Reading the interface between a minibinder and a bacterial oxidoreductase

The starting design is a minibinder of 74 residues that lays its first strand alongside a strand of its target, a bacterial SDR family oxidoreductase. All structures and effects on binding described here are computed rather than measured.

Target sequence: MTKALLPHLSKGAVIINSTSVTAYKGSEQLLDYSATKGALVAFTRSLSQNLVEKGIRVNAVAPGPVWTPLIPSSFDAEKVSHFGDQVPMKRAGQPYEIAGAYLYLASDESSYMTGQVLHPNGGVIVNS

Starting design: NHYEKEKRLLKKGVNMLQLYIKKKKDISKEEQADEYEALINEALKKFKFRIVDRDARESKKNIIVTLYYEKIPQ

The two are predicted to dock like this:
């Protein structure tokens, strides 16, 4: 049986997986961030392998701390004043500094990338 | 509204995945989203994830589908 599989899913589709906004909150009330990140990487790799023959690329963005409206509304002044101090650049990123990774992965300029994770995280060294 | 939904999902540590899909003339945004969701759900189940919500929006050339998903407790 020839599978004219998924003409609606054909070439040009791009999937970008991301940690939710947990990296943006830095909240003590969130689930284990490192376990979620590891599962995201494994899932991204598996999905990319399943979809590569269909011409669908699957990548992920795993940002470090990022300024969003949720940060000042979720933390007191002391925590806000130190938000981002833990990364080598000693600051949180701005949304536009993360958006570039999404734009790149969504565009044909990343046509040779699948199964990969970009880490716009202020200099934290990662192996995946 | 949408902001309140995102706040509730963030409290539970929900993950998200975005699809950038070229619009097709003869298929609605929701139909394309359904087809991609079904495909991705097969992979999610293998990793003990489940989809808990979905949004879809259009731009000029694309449909952007966001799937919110979480780990199934074991």
């Amino acid at each position: 049986m020839t599978k004219a599989l998924l003409p609606h899913l054909s070439k040009g589709a791009v999937i970008i997986n991301s940690t939710s906004v947990t990296a943006y909150k830095g909240s003590e009330q969130l689930l284990d961030y490192s376990a979620t990140k590891g599962a995201l990487v494994a899932f991204t790799r598996s999905l990319s392998q399943n979809l590569v023959e269909k011409g669908i690329r699957v990548n992920a963005v795993a940002p470090g701390p990022v300024w969003t409206p949720l940060i000042p509304s979720s933390f007191d002044a002391e925590k806000v004043s130190h938000f981002g101090d833990q990364v080598p650049m000693k600051r949180a990123g701005q949304p536009y500094e993360i958006a570039g990774a999404y734009l790149y992965l969504a565009s044909d300029e990343s046509s040779y990338m699948t199964g990969q994770v970009l880490h716009p995280n202020g200099g934290v060294i990662v192996n995946s | 509204n949408h902001y309140e939904k995102e706040k509730r999902l963030l409290k539970k540590g929900v993950n998200m995945l975005q699809l950038y899909i070229k619009k097709k003339k003869d298929i609605s945004k929701e139909e394309q989203a359904d087809e991609y969701e079904a495909l991705i759900n097969e992979a999610l189940k293998k990793f003990k994830f489940r989809i808990v919500d979905r949004d879809a929006r259009e731009s000029k050339k694309n449909i952007i589908v966001t799937l919110y998903y979480e780990k199934i407790p074991q």

Binder Met16, Gln18 and Tyr20 pair through backbone hydrogen bonds with target Ser18, Ile16 and Val14. Binder Leu17, Leu19, Ile40, Leu44 and Phe47 cover a hydrophobic patch around target Ile15 and Phe43, while the binder's first helix rests on target Leu70. From here on, residues belong to the binder unless marked as the target's.

The first design has alanine in place of Ile40 and tyrosine in place of Phe47, both in the second helix. Predicted affinity is lower than at the start. Tyr47 keeps the old packing and adds a hydrogen bond to target Ser46, but Ala40 no longer reaches target Ile15, and Val14 loses its bond to target Ser20. These losses may outweigh the gain.

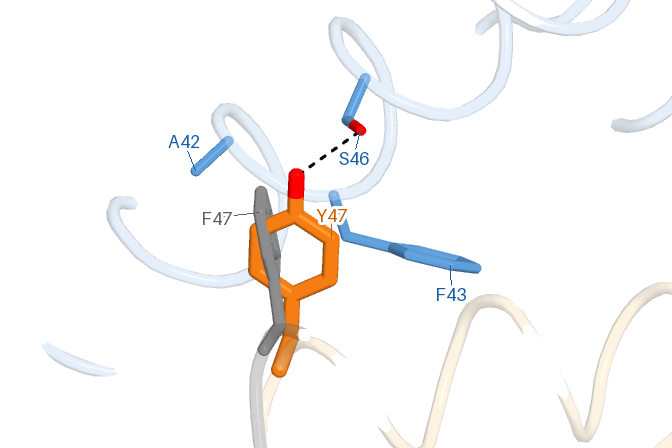
Tyrosine (orange) in place of Phe47 (gray), with target Ala42, Phe43 and Ser46 (blue). Only one of the repeated predictions is pictured each time, with dashes for its possible hydrogen bonds; a bond that most other predictions lack is treated as absent in the text.

With tyrosine in place of Leu17, phenylalanine in place of Tyr20 and leucine in place of Glu35, the design is expected to be a weaker binder than the starting one. Tyr17 adds target Leu47 to its contacts, Phe20 behaves as tyrosine does, and Leu35 trades target His8 for target Leu5 and Leu9. The contacts do not explain the decline.

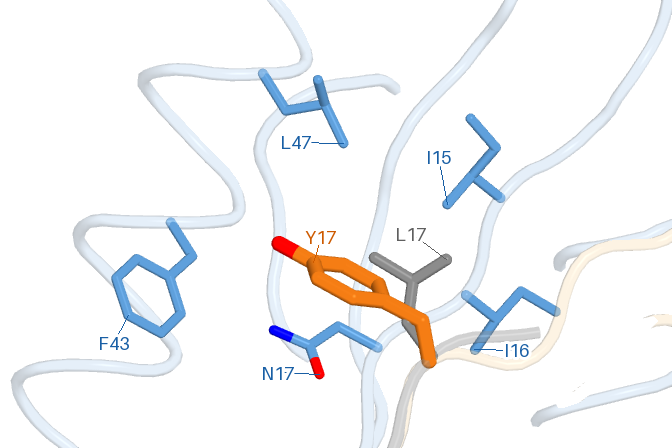
Tyrosine in place of Leu17, with target Ile15, Asn17, Phe43 and Leu47.

Next come aspartate in place of Met16, leucine in place of loop residue Ile27 and tyrosine in place of Leu44. Predicted affinity is lower, so the starting design stays. The variant cannot be placed reliably on the target. Aspartate, a poor strand former, may unsettle the pairing with target Ser18, or Tyr44 may crowd target Phe43.

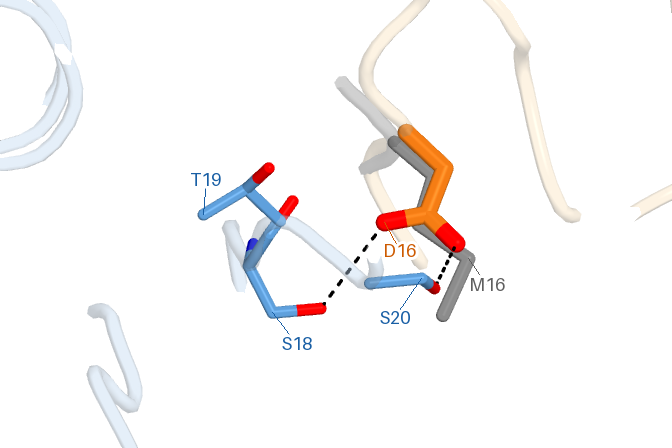
Aspartate in place of Met16, with target Ser18, Thr19 and Ser20.

Isoleucine in place of both Val14 and Gln18, with tyrosine in place of Phe49, gives higher predicted affinity. Ile18 keeps its backbone pairing and gains packing against target Tyr102, as suits a hydrophobic, strand-favoring residue. Tyr49, on the second strand, moves from target Ala39 to target Phe43, while Ile14 loses the hydrogen bond to target Ser20. The binder shifts, and Lys22 extends the pairing to target Gly12. No mutation can be credited alone, and all three carry forward as the best design so far.

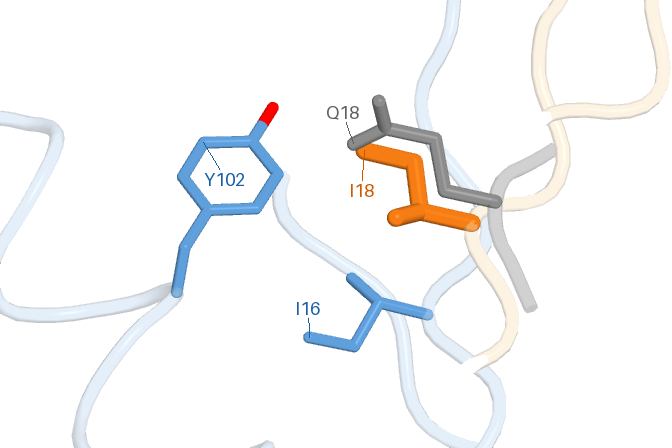
Isoleucine in place of Gln18, with target Ile16 and Tyr102.

On this base, glutamine goes in place of both Met16 and Leu17, and phenylalanine in place of Ile40. Predicted affinity is far lower, and no dependable arrangement emerges. Leu17 and Ile40 ordinarily meet target Ile15, where a polar amide may be costly to bury and a rigid ring hard to fit.

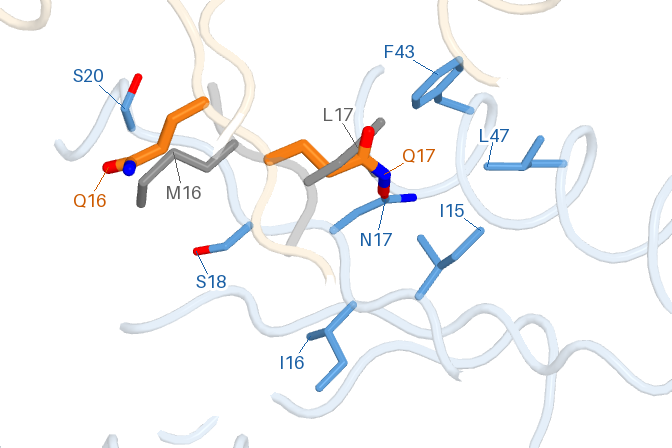
Glutamine in place of Met16 and Leu17, with target Ile15, Asn17, Ser18 and Phe43.

A design with serine in place of Lys11, tyrosine in place of Phe47 and lysine in place of Tyr69 is expected to be a much weaker binder. Position 11 makes no lasting contact either way. As the binder shifts, Tyr47 bonds to target Asn50 but leaves target Ala42, and Lys69, on the third strand, lacks the hydrogen bond to target Asn17. Either loss could matter.

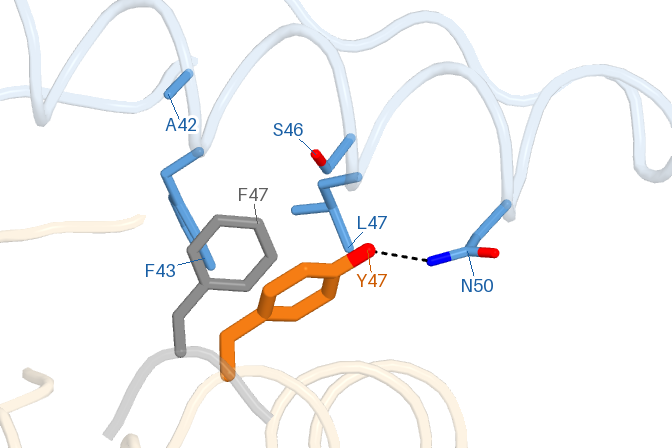
Tyrosine in place of Phe47, with target Ala42, Phe43, Ser46 and Asn50.

Putting tryptophan in place of Tyr36, and isoleucine in place of both Phe47 and Tyr49, lowers predicted affinity sharply. Trp36 gains target Ile56 and both isoleucines still meet target Phe43. However, the binder moves, Ile47 misses target Ala42, and Leu39 leaves target Leu51. Branched side chains may cover this target helix less well than flat rings.

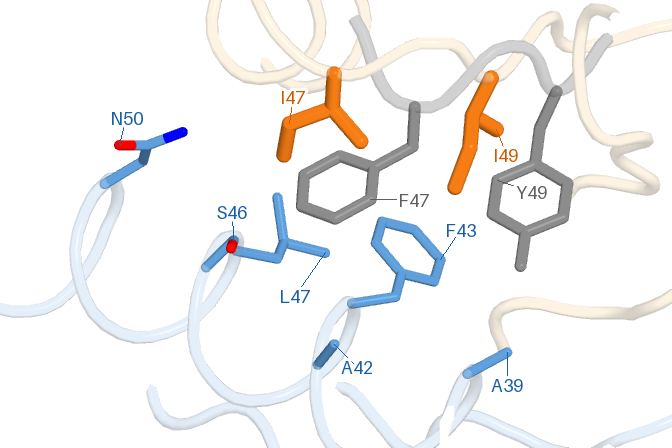
Isoleucine in place of Phe47 and Tyr49, with target Ala42, Phe43 and Ser46.

The next design has methionine in place of Lys11, tryptophan in place of Tyr20 and threonine in place of Lys22. Its predicted affinity is lower. Met11 gains target Leu70, Trp20 still lies against target Ile16 and Ala106, and Thr22 keeps the backbone bond to target Gly12. Nothing in these contacts accounts for the drop.

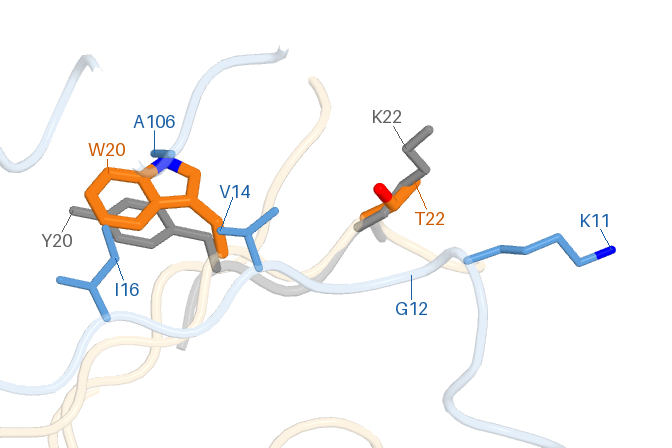
Tryptophan in place of Tyr20 and threonine in place of Lys22, with target Gly12, Val14, Ile16 and Ala106.

With asparagine in place of Leu10, tyrosine in place of Ile21 and methionine in place of Tyr69, predicted affinity is far lower. The binder's position becomes uncertain. Leu10 and Ile21 only graze the target beforehand, whereas Tyr69 bonds to target Asn17 and lies against target Phe43, making its loss a plausible but unproven cause.

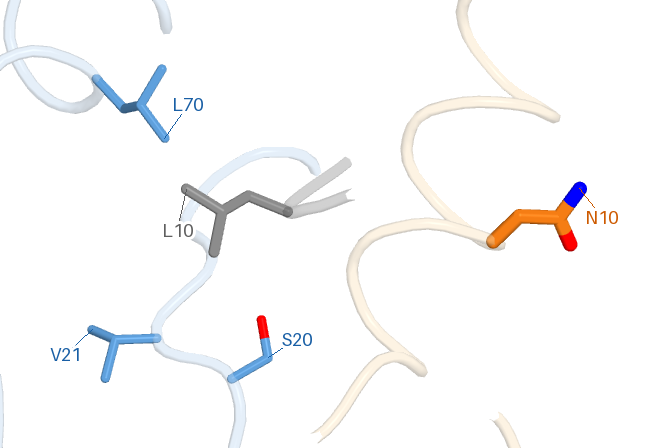
Asparagine in place of Leu10, overlaid on the earlier design's pose, with target Ser20, Val21 and Leu70.

Methionine in place of Leu17 and phenylalanine in place of Tyr20 leave predicted affinity about the same. Met17 exchanges target Asn17 for target Leu47 while still covering target Ile15 and Phe43, and Phe20 retains tyrosine's contacts. Preserved hydrophobic packing probably explains the tolerance. The pair is not carried forward.

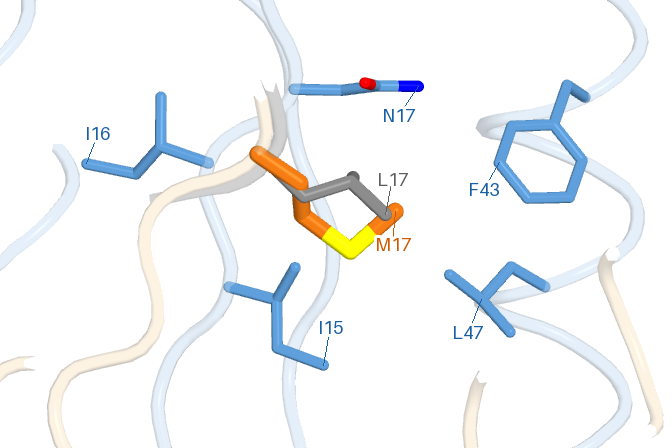
Methionine in place of Leu17, with target Ile15, Asn17, Phe43 and Leu47.

Now tyrosine stands in place of Leu39, and leucine in place of both Phe47 and Tyr69. A much weaker binder is expected. Tyr39 adds target Leu6, Leu9 and Ile56 to its neighbors, but the binder shifts, position 47 loses target Ala42, and position 69 loses its bond to target Asn17. Extra packing in one place apparently need not repay losses in another.

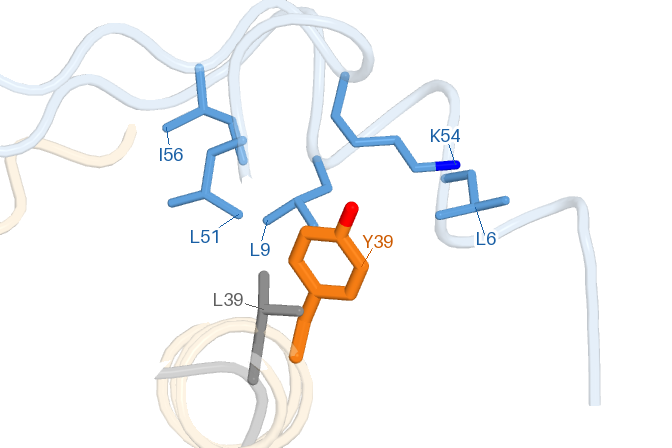
Tyrosine in place of Leu39, with target Leu6, Leu9, Leu51, Lys54 and Ile56.

For valine in place of Ile14, with alanine in place of both Leu19 and Leu39, predicted affinity is far lower. Val14, like isoleucine, only brushes target Ser20. Ala19 scarcely reaches target Ile15, Ala39 lets go of target Leu51 and Lys54, and the shifted binder loses its pairing at Lys22. Methyl groups are probably too small to fill the leucines' space.

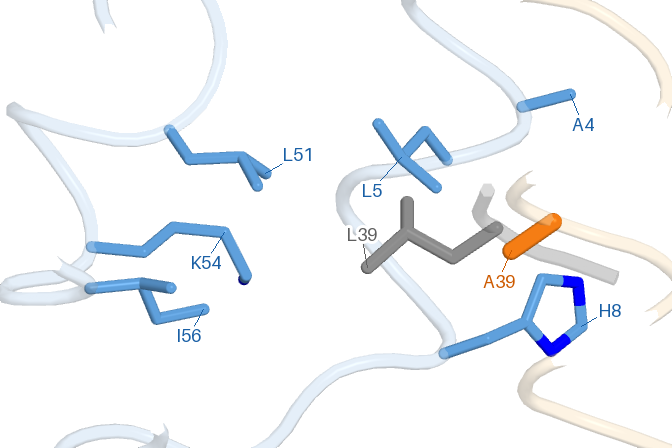
Alanine in place of Leu39, with target Leu51, Lys54 and Ile56.

Phenylalanine in place of Asn15 and valine in place of Leu44 are expected to make a much weaker binder. Asn15, on the first strand, hydrogen bonds to target Thr19 and the backbone of target Ser20. The phenyl ring cannot, and lies against target Phe43 instead. Val44 keeps its contact, but the binder moves and Tyr69 loses its hold on the target. Asn15 may therefore help position the strand.

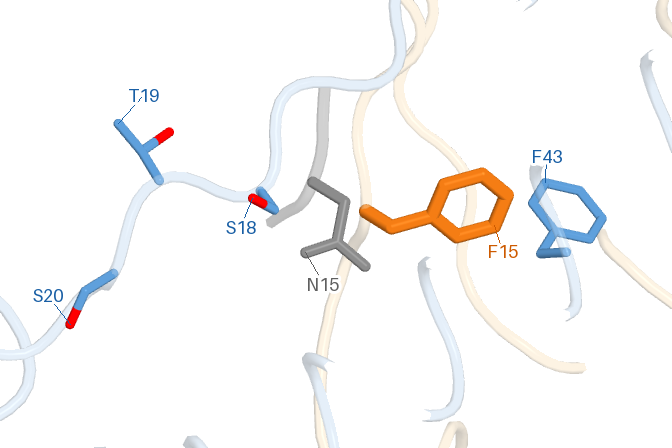
Phenylalanine in place of Asn15, with target Ser18, Thr19, Ser20 and Phe43.

With glutamine in place of Ile21 and leucine in place of Ile40, predicted affinity is essentially unchanged. Gln21 bonds to the backbone of target His8 and Ser10, and Leu40 moves from target Ile15 to target Leu47. As the binder shifts, Leu19 also leaves target Ile15 and Lys22 comes unpaired. Gains and losses seem to cancel, and the best design so far stays.

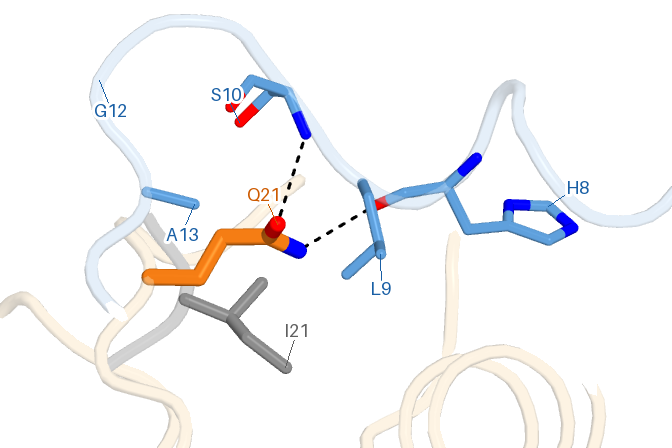
Glutamine in place of Ile21, with target His8, Leu9, Ser10 and Ala13.

Glutamate in place of Leu17 and arginine in place of Lys22 give far lower predicted affinity. The modelled complex is too uncertain to read. Arginine preserves lysine's charge, so the likelier cause is glutamate, which would bury a negative charge between target Ile15 and Phe43.

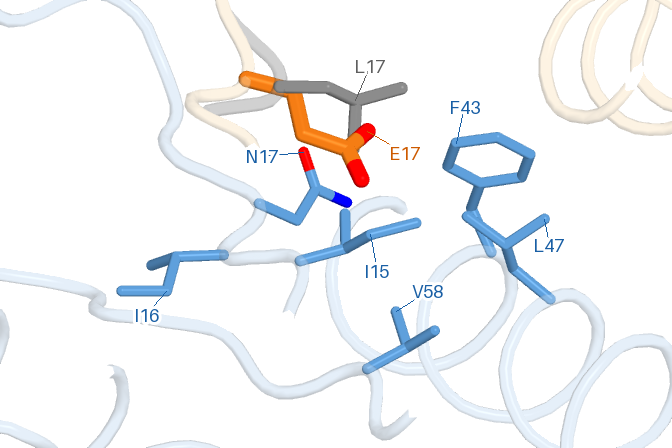
Glutamate in place of Leu17, overlaid on the earlier design's pose, with target Ile15, Asn17 and Phe43.

Another design carries arginine in place of Leu19, phenylalanine in place of Tyr36 and isoleucine in place of Leu44. It is expected to be a far weaker binder, and it has no trustworthy placement. The original residues meet target Ile15, Ala13 and Phe43, respectively. Arginine's charge looks least suited to this nonpolar surface, though the other mutations may contribute.

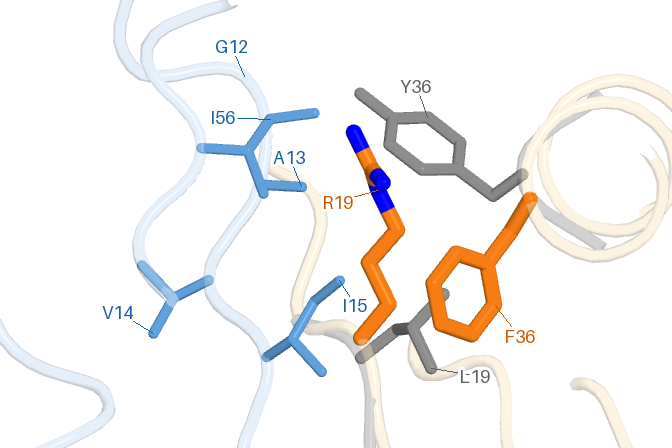
Arginine in place of Leu19 and phenylalanine in place of Tyr36, overlaid on the earlier design's pose, with target Ala13, Val14 and Ile15.

With phenylalanine in place of Tyr20 and serine in place of Ala43, predicted affinity is higher. Phe20 keeps the backbone pairing and the packing against target Ile16 and Ala106. In the second helix, where alanine hardly reaches the target, Ser43 meets target Phe43 and hydrogen bonds to target Asn50. This suggests that serine supplies the gain, although it is never tested alone. Both mutations join the best design so far.

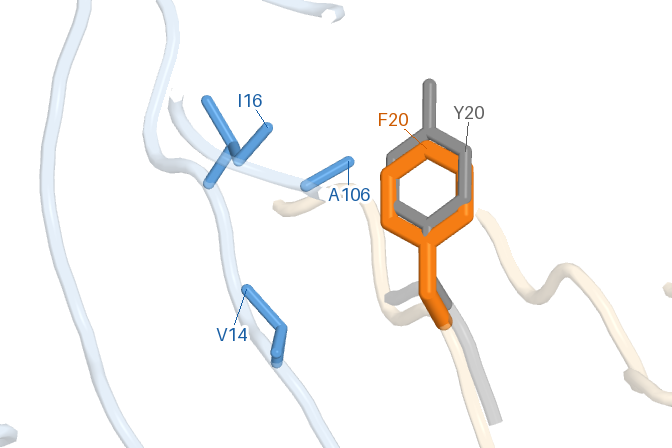
Phenylalanine in place of Tyr20, with target Val14, Ile16 and Ala106.

Proline in place of Lys22 and isoleucine in place of Gln32 make little difference to predicted affinity. Pro22, which has no amide hydrogen, loses the backbone bond to target Gly12 but nestles against target Gly12 and Ala13, perhaps compensating. Position 32 has no persistent contact in either form. Neither mutation is kept.

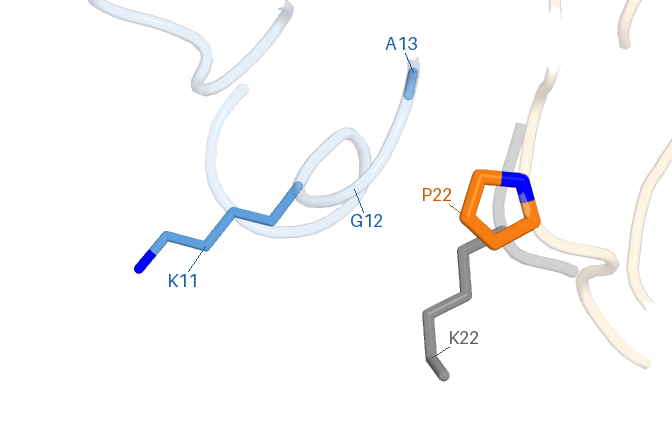
Proline in place of Lys22, with target Lys11, Gly12 and Ala13.

The best design overall thus differs from the start by Ile14, Ile18, Phe20, Ser43 and Tyr49. Its predicted affinity is far higher than the starting design's, and its interface is modelled with confidence.

Final design: NHYEKEKRLLKKGINMLILFIKKKKDISKEEQADEYEALINESLKKFKYRIVDRDARESKKNIIVTLYYEKIPQ

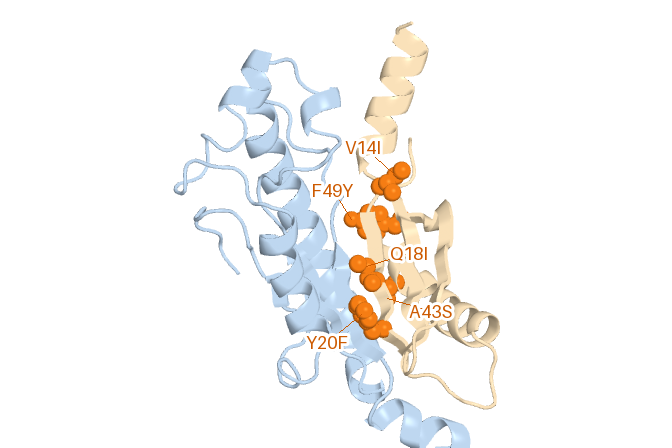
The whole final complex, with the target pale blue, the binder pale orange and the side chains that differ from the start as orange spheres.

Against this target, the predictions favor a strand whose backbone pairs, at positions 14, 16, 18, 20 and 22, with the target from Ser20 back to Gly12. Isoleucine at 18 and phenylalanine at 20 add packing toward target Tyr102 and Ala106. Medium-sized hydrophobic side chains suit positions 17, 19, 39, 40 and 44, covering target Ile15, Phe43, Leu47 and Leu51, with phenylalanine at 47 and tyrosine at 49 beside target Phe43. Polar groups are favored where they have partners: Asn15 with target Thr19, Ser43 with target Asn50, and Tyr69 with target Asn17.

Because the mutations come in groups, rules for single positions remain inferences. Still, the predictions argue against polar or charged residues at 17 and 19, against trimming the hydrophobic contacts to alanine, and against replacing Asn15, Leu44, Phe47 or Tyr69, even when the substitute makes a new contact.